Interviewer: The binder covers a largely hydrophobic stretch of beta sheet, with its surrounding loops, on a bacterial inclusion body protein.

The target reads: MAPNDKNLDNPLPGQFNSTQLNVVTTLDVANTVASKSIDGRAFLMDNSPHSKGKGTPQLQTICKQGQVLNWLIYCLDMDQRADKTWPPMARIVNIVFLDEGGEEVLGTQVCSDLKIYGGPDEIRSPYTPSYYYWAGMVRPDVTPGIYKYRLVYELDADGGGMKHYFQLSEASLRVLPYDFVPQHPHKD

The starting minibinder, 86 residues long, reads: SDEADYGFEINVSFEIEDNGRRKLMVAVNYLDDDGREYFVIFFFPINEDDDGSLSDDPPPFRHQGLDDDDAAELADNVYEVMRRRR

The predicted pose of the binder on its target:
């Protein structure tokens, strides 16, 4: 049965047309490390009303030129183990845009100020997150289109300090013009 | 609908399995009484009655994207909408 995305894509009135977008990875950190495979263990989603592939590594985030994106990561399991150890933690350590051949391109061609933010040392106001996240602004002058990118994750097994690295390379941004207005009745 | 009444919209939901434990992952777009926007992700353990319906006793949940006190108020409503949909 096809997902009922249309019924869930309608935004709350007035709240999502010009707001920051959150692109979230939820990652099964422990099983990724144990199996040495991220396949089937990462669930990408965002708060854009019309994005495709939600819950999958092939998430296509619908956004506009000039829009600010935040990339966040959450762990699936945060329960202490029966042997008193803690589950691994994870963070995003790189975001890399790709050409159609899968080769890296300069990220500044797509998003400006694309870098890591936050963390405990950046407490500046009640609106600044204390956790680490990535953010960048879709350049106002980027050609509207689809831009694939790679997410590189660092996993810290059992909180103990051994680092493991995994990546996903199938996510994309679908960039619309800054003045885009939906032309389909079901989007209005 | 109940979503509009509570100021949230279910963005996406799906079942996951974590070490043999089934969980319902529910991501919502939430607008609080002050007009602030949140993207909140809940993880509900799945407890089903014999007919496959979700238990009407709200399970303990985990969440991301909102303060714990605010999330507790939202979680009951989100779980109830999910229970009615299944």
């Amino acid at each position: 049965m096809a997902p009922n995305d249309k019924n869930l894509d309608n935004p709350l009135p007035g709240q999502f047309n010009s707001t920051q977008l959150n692109v979230v990875t939820t990652l099964d950190v422990a099983n990724t490390v144990a199996s040495k495979s991220i396949d089937g263990r990462a669930f990408l989603m965002d708060n854009s009303p019309h994005s495709k592939g939600k819950g999958t590594p092939q998430l296509q985030t619908i956004c506009k030129q000039g829009q600010v994106l935040n990339w966040l990561i959450y762990c699936l399991d945060m329960d202490q183990r029966a042997d008193k150890t803690w589950p691994p933690m994870a963070r995003i350590v790189n975001i890399v845009f790709l050409d159609e051949g899968g080769e890296e391109v300069l990220g500044t061609q797509v998003c400006s100020d694309l870098k890591i933010y936050g963390g405990p040392d950046e407490i500046r106001s009640p609106y600044t997150p204390s956790y680490y996240y990535w953010a960048g602004m879709v350049r106002p002058d980027v050609t509207p289109g689809i831009y694939k990118y790679r997410l590189v994750y660092e996993l810290d097994a059992d909180g103990g300090g051994m680092k493991h690295y995994f990546q996903l390379s199938e996510a994309s941004l679908r960039v619309l013009p800054y003045d885009f207005v939906p032309q389909h009745p079901h989007k209005d | 609908s109940d979503e509009a009444d509570y100021g949230f919209e279910i963005n996406v939901s799906f079942e996951i399995e974590d070490n043999g434990r089934r969980k319902l992952m529910v991501a919502v777009n939430y607008l609080d009484d002050d007009g602030r926007e949140y993207f909140v992700i809940f993880f509900f353990p799945i407890n089903e009655d014999d007919d496959g319906s979700l238990s009407d006793d709200p399970p303990p949940f985990r969440h991301q994207g909102l303060d714990d006190d605010d999330a507790a108020e939202l979680a009951d409503n989100v779980y109830e909408v999910m229970r009615r949909r299944r």

How do they meet?

Designer: The binder's strands lie across target Val24, Phe43, Met45, Tyr74 and Leu76. All structures and binding outcomes here are computed, not measured.

Interviewer: Take each variant against the incumbent, the best design so far. Hypothetically, would I41V make this binder worse at binding the target or better?

Designer: Worse, by prediction. Binder Ile41, on the third strand, rests against target Val24, Met45 and Tyr74. Valine yields no reliable pose, so I can only infer that the missing carbon helps fill this patch.

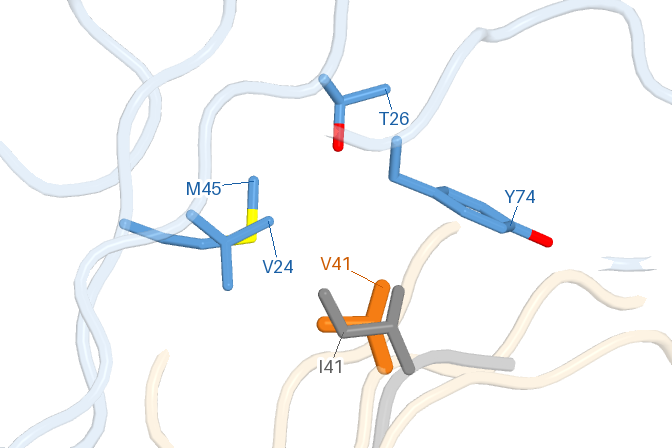
I41V is shown near target Val24, Met45 and Tyr74, with the old side chain gray, the new one orange and target residues blue. The close-ups each come from a single predicted structure, whose polar contacts are dashed; the text counts only contacts that most of the models share.

Interviewer: How does F43V alter recognition?

Designer: Predicted recognition improves, making this the incumbent. On the third strand, binder Phe43 touches target Thr26 and Leu76, whereas valine meets Leu76 and Met78. The smaller side chain may let the binder resettle: its Asp18 now hydrogen-bonds to target Asn31, and its Arg62 to the backbone of target Asp77.

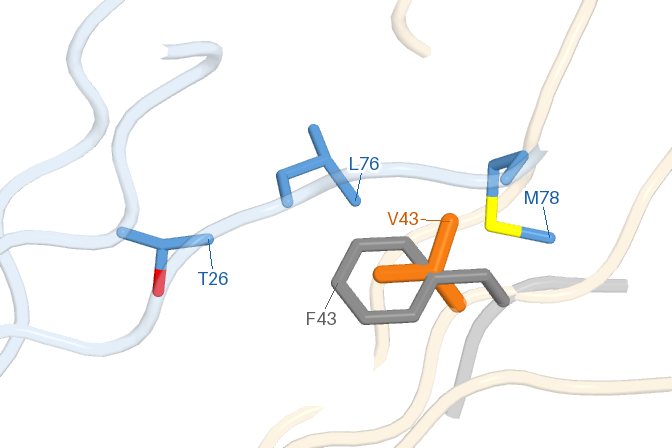
F43V is shown with target Thr26, Leu76 and Met78.

Interviewer: What consequence does E37H have?

Designer: Modelled binding weakens. Binder Glu37, also on the third strand, lies against target Phe16. Histidine meets target Ser18 instead, the pose moves, and binder Asn29 leaves Phe16 too. Whether those losses cause the decline is uncertain.

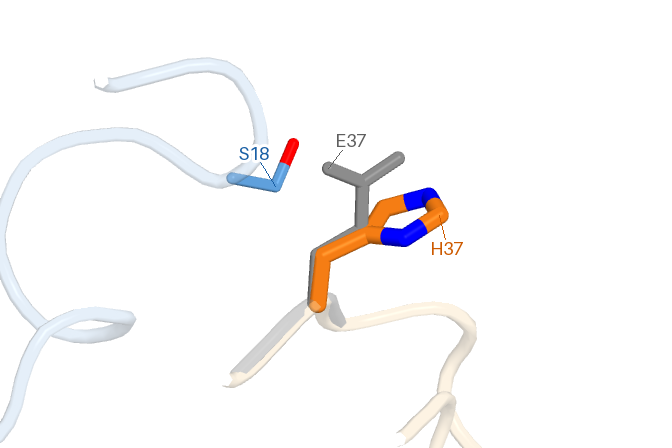
E37H is shown beside target Ser18, with the old binder laid onto the new pose.

Interviewer: Would F8L help or hurt?

Designer: Neither, really, in the prediction. Neither side chain holds a steady target contact from this first-strand position. Binder Asn11 loses its hydrogen bond to target Asp46 at no evident cost. The incumbent stays.

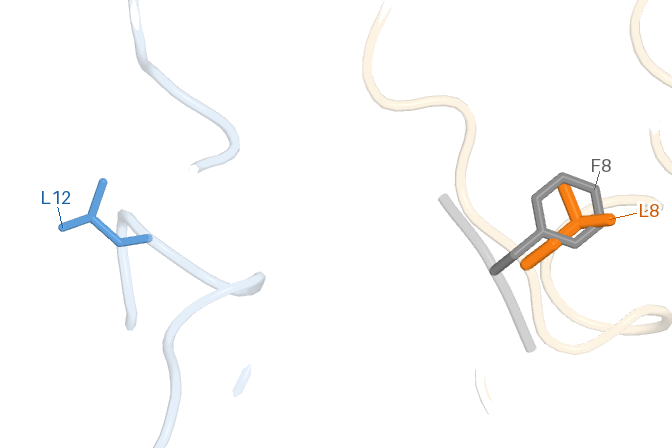
F8L is shown with target Leu12.

Interviewer: Would G65V disrupt binding?

Designer: No, predicted binding looks undisturbed. Binder Gly65, in a loop, only grazes target Tyr74, and valine finds no lasting partner. As the pose adjusts, contacts gained and lost elsewhere may cancel. Glycine stays.

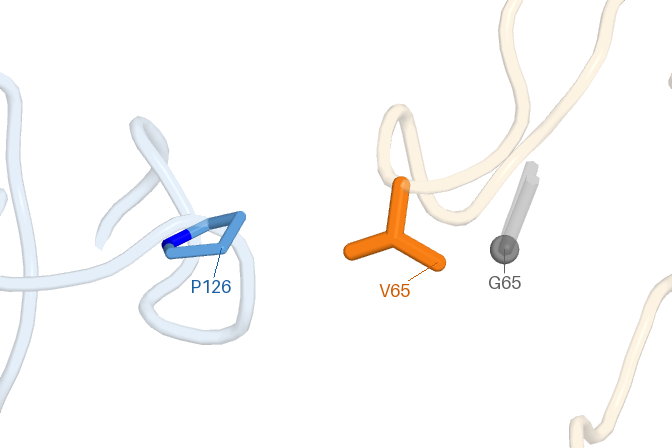
G65V is shown near target Pro126, with the old binder laid onto the new pose.

Interviewer: Hypothetically, would D18L make this binder worse at engaging the target or better?

Designer: Far better, as computed, and it joins the incumbent. Binder Asp18, on the first strand, hydrogen-bonds to target Asn31 but sits near the like-charged target Asp28. Leucine nestles against target Asp28 and Leu76, while binder Asn19 takes over the hydrogen bond. Relieved repulsion and added packing probably both contribute.

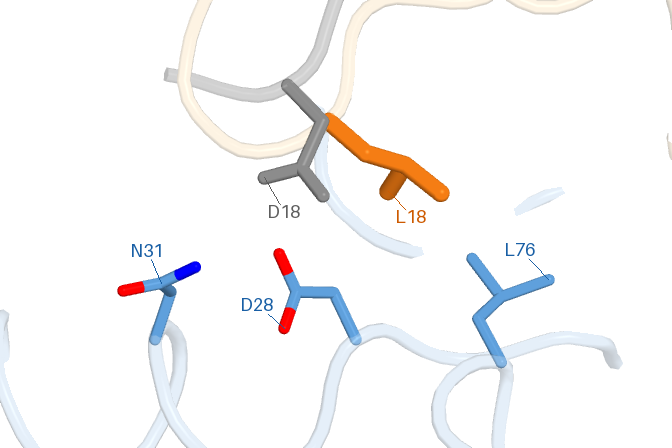
D18L is shown with target Asp28, Asn31 and Leu76.

Interviewer: How does I16Y alter recognition?

Designer: Modelled recognition worsens. Binder Ile16, on the first strand, contacts target Phe43. Tyrosine keeps that contact and adds target Leu76, so the contacts don't explain the decline. The larger ring may push the binder into a poorer fit.

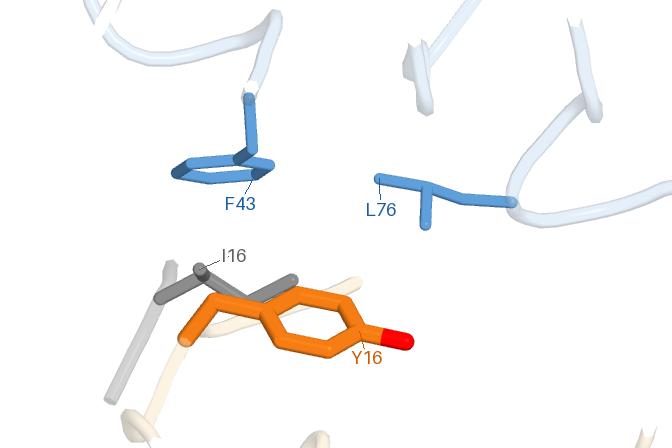
I16Y is shown with target Phe43 and Leu76.

Interviewer: What does R62F do to binding?

Designer: Binding is predicted to strengthen, and the substitution is kept. Binder Arg62, in a loop, touches target Tyr74 and Met78 and by now hydrogen-bonds to the Cys75 backbone. Phenylalanine lies along target Tyr74, Cys75 and Leu76, and binder Leu31 newly reaches target Phe16. A ring on the hydrophobic patch seems to outweigh the lost bond.

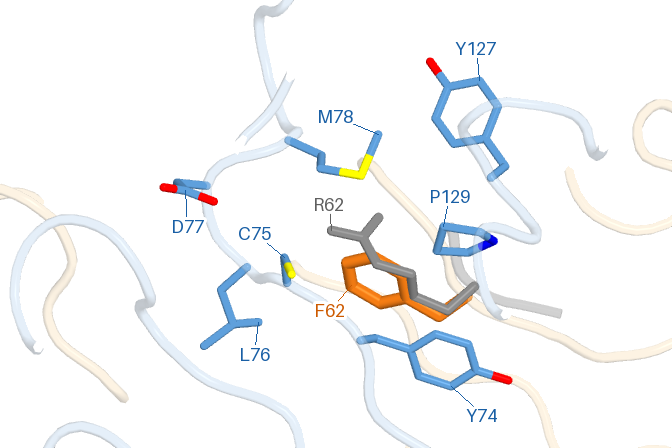
R62F is shown with target residues including Tyr74, Cys75, Leu76 and Met78.

Interviewer: Would N11M help or hurt the interaction?

Designer: It is expected to do neither. Binder Asn11, on the first strand, hydrogen-bonds to target Lys54 and the Asp46 backbone. Methionine trades those bonds for contact with target Asn47, and packing on target Phe16 recedes. A new salt bridge from binder Arg21 to target Asp79 may compensate. Asparagine stays.

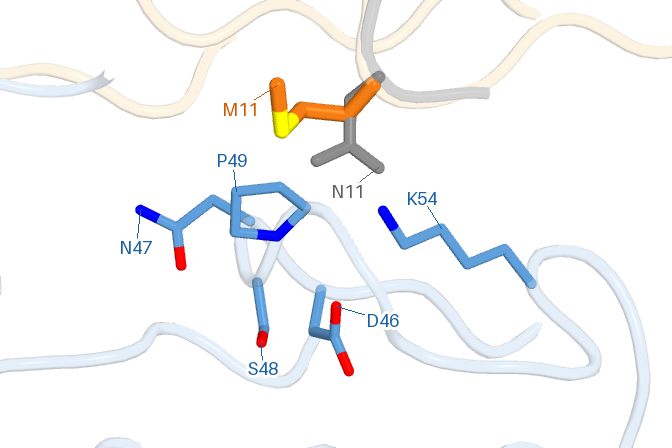
N11M is shown with target Asp46, Asn47 and Lys54.

Interviewer: Would F14S disrupt binding?

Designer: Yes, severely, in the prediction. Binder Phe14 extends from the first strand over target Phe43, Met45 and Gly55, while serine holds no steady contact. The binder shifts and forms hydrogen bonds elsewhere, which apparently cannot replace the ring's hydrophobic packing.

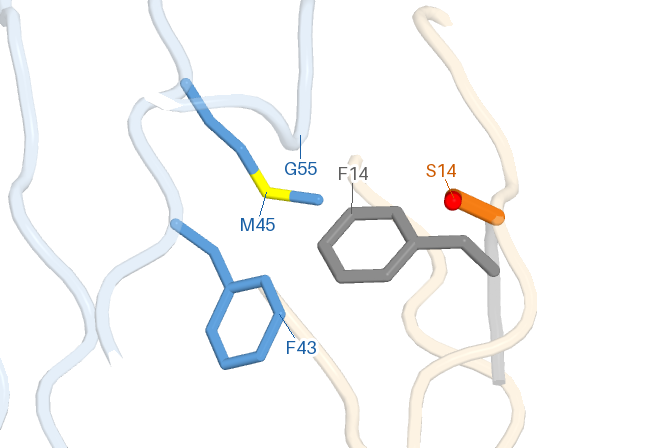
F14S is shown with target Phe43, Met45 and Gly55.

Interviewer: Would N11L leave the binder worse at holding the target or better?

Designer: Neither, as modelled, so the incumbent stands. Leucine gives up binder Asn11's hydrogen bonds and leans on target Asn47, Pro49 and Lys54. Contacts with target Phe16 again recede while others form. Together with methionine, this suggests those hydrogen bonds are replaceable.

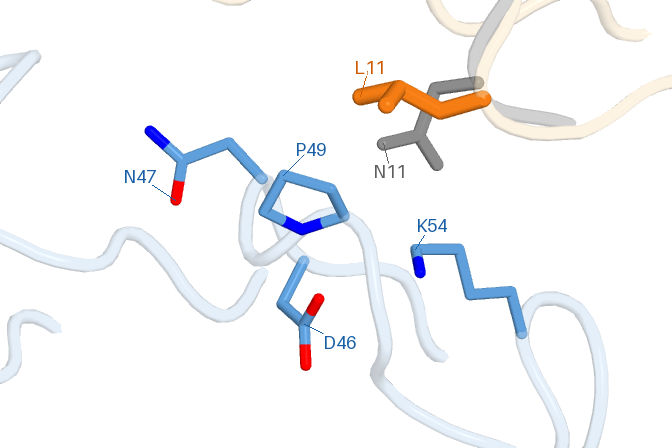
N11L is shown with target Asp46, Asn47, Pro49 and Lys54, the old binder laid onto the new pose.

Interviewer: How does E37S affect recognition?

Designer: Predicted recognition is essentially unchanged, and glutamate stays. Binder Glu37 now rests on target Phe16 and Ser18, which serine merely brushes. That packing looks dispensable, so histidine's penalty may reflect its own shape or chemistry.

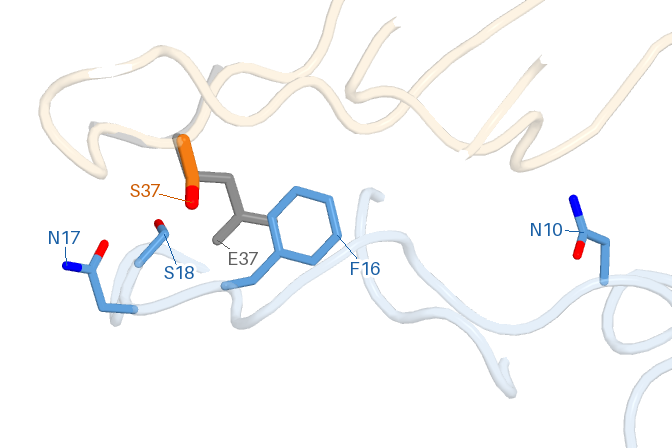
E37S is shown with target Phe16, Asn17 and Ser18.

Interviewer: What consequence does L31R have?

Designer: None to speak of for computed binding. Binder Leu31, on the second strand, touches target Phe16, while arginine has no steady partner. Binder Phe62 slides from target Cys75 and Leu76 toward Val24 and Leu72, perhaps an even exchange. Leucine stays.

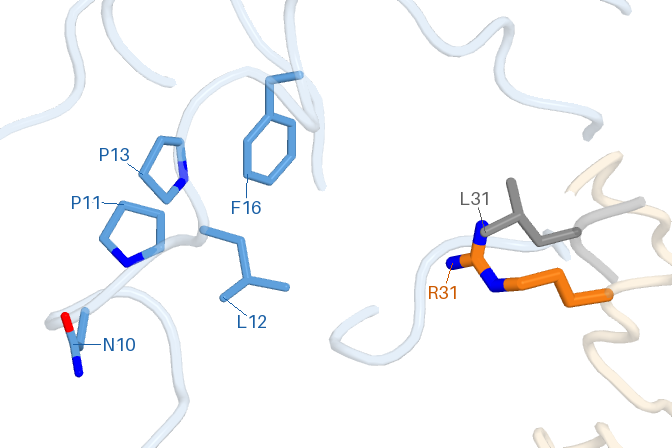
L31R is shown with target residues including Leu12, Pro13 and Phe16.

Interviewer: Would V12Q help or hurt?

Designer: It is predicted to hurt badly. Binder Val12, on the first strand, sits against target Met45 and Lys54, as does glutamine. Other contacts loosen, including binder Ile41 with target Tyr74. That hardly explains so large a drop, though burying a polar amide beside methionine might.

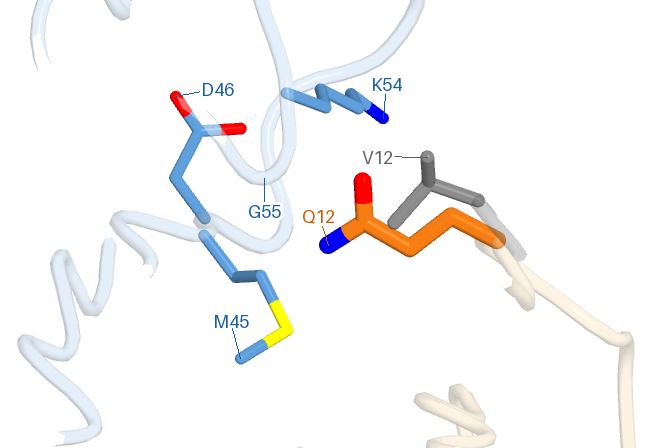
V12Q is shown with target Met45, Asp46, Lys54 and Gly55.

Interviewer: Would A27I disrupt binding?

Designer: Yes, modelled binding suffers greatly. Binder Ala27, on the second strand, just reaches target Met45. Isoleucine gives no dependable pose to inspect, but a bulky side chain plausibly crowds the interface there.

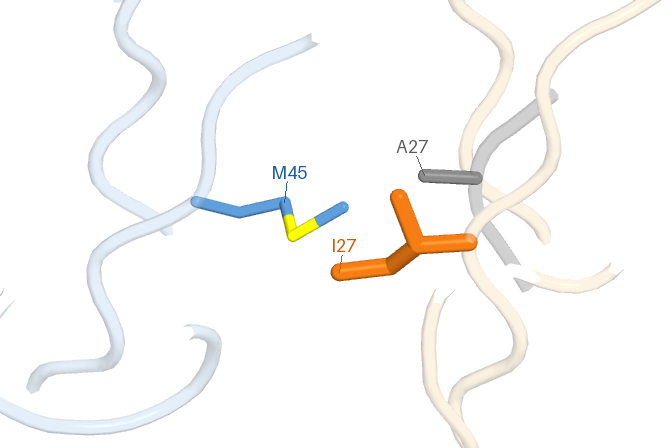
A27I is shown with target Met45.

Interviewer: Which design ranks best overall?

Designer: F43V+D18L+R62F, which is predicted to bind far better than the start and has a confidently modelled interface.

Its sequence is: SDEADYGFEINVSFEIELNGRRKLMVAVNYLDDDGREYFVIFVFPINEDDDGSLSDDPPPFFHQGLDDDDAAELADNVYEVMRRRR

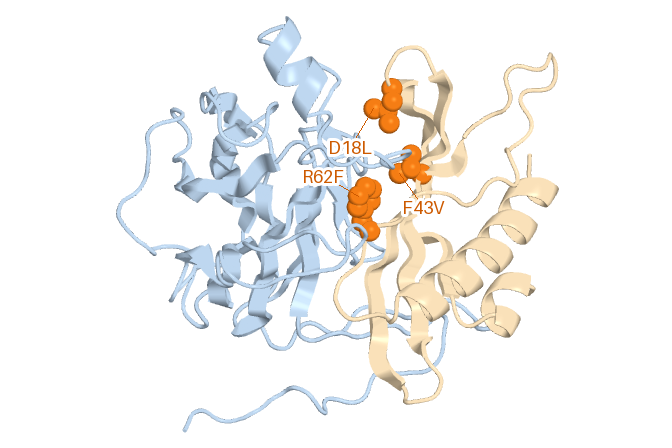
The whole final complex shows the target pale blue, the binder pale orange and the side chains of F43V+D18L+R62F as orange spheres.

Interviewer: What does this target want from a binder?

Designer: The predictions favor a closely fitted hydrophobic centre around target Met45: binder Val12, aromatic Phe14, Ile41 and small Ala27. Around target Phe43, Tyr74 and Leu76, they favor the binder's aliphatic Ile16, Leu18 and Val43, plus aromatic Phe62. Binder positions 8, 11, 31 and 65 tolerate the substitutions tried, and 37 accepts serine but not histidine.

They argue against an acid near target Asp28, polar replacements at binder positions 12 and 14, a shorter side chain at 41, and extra bulk at 16 or 27.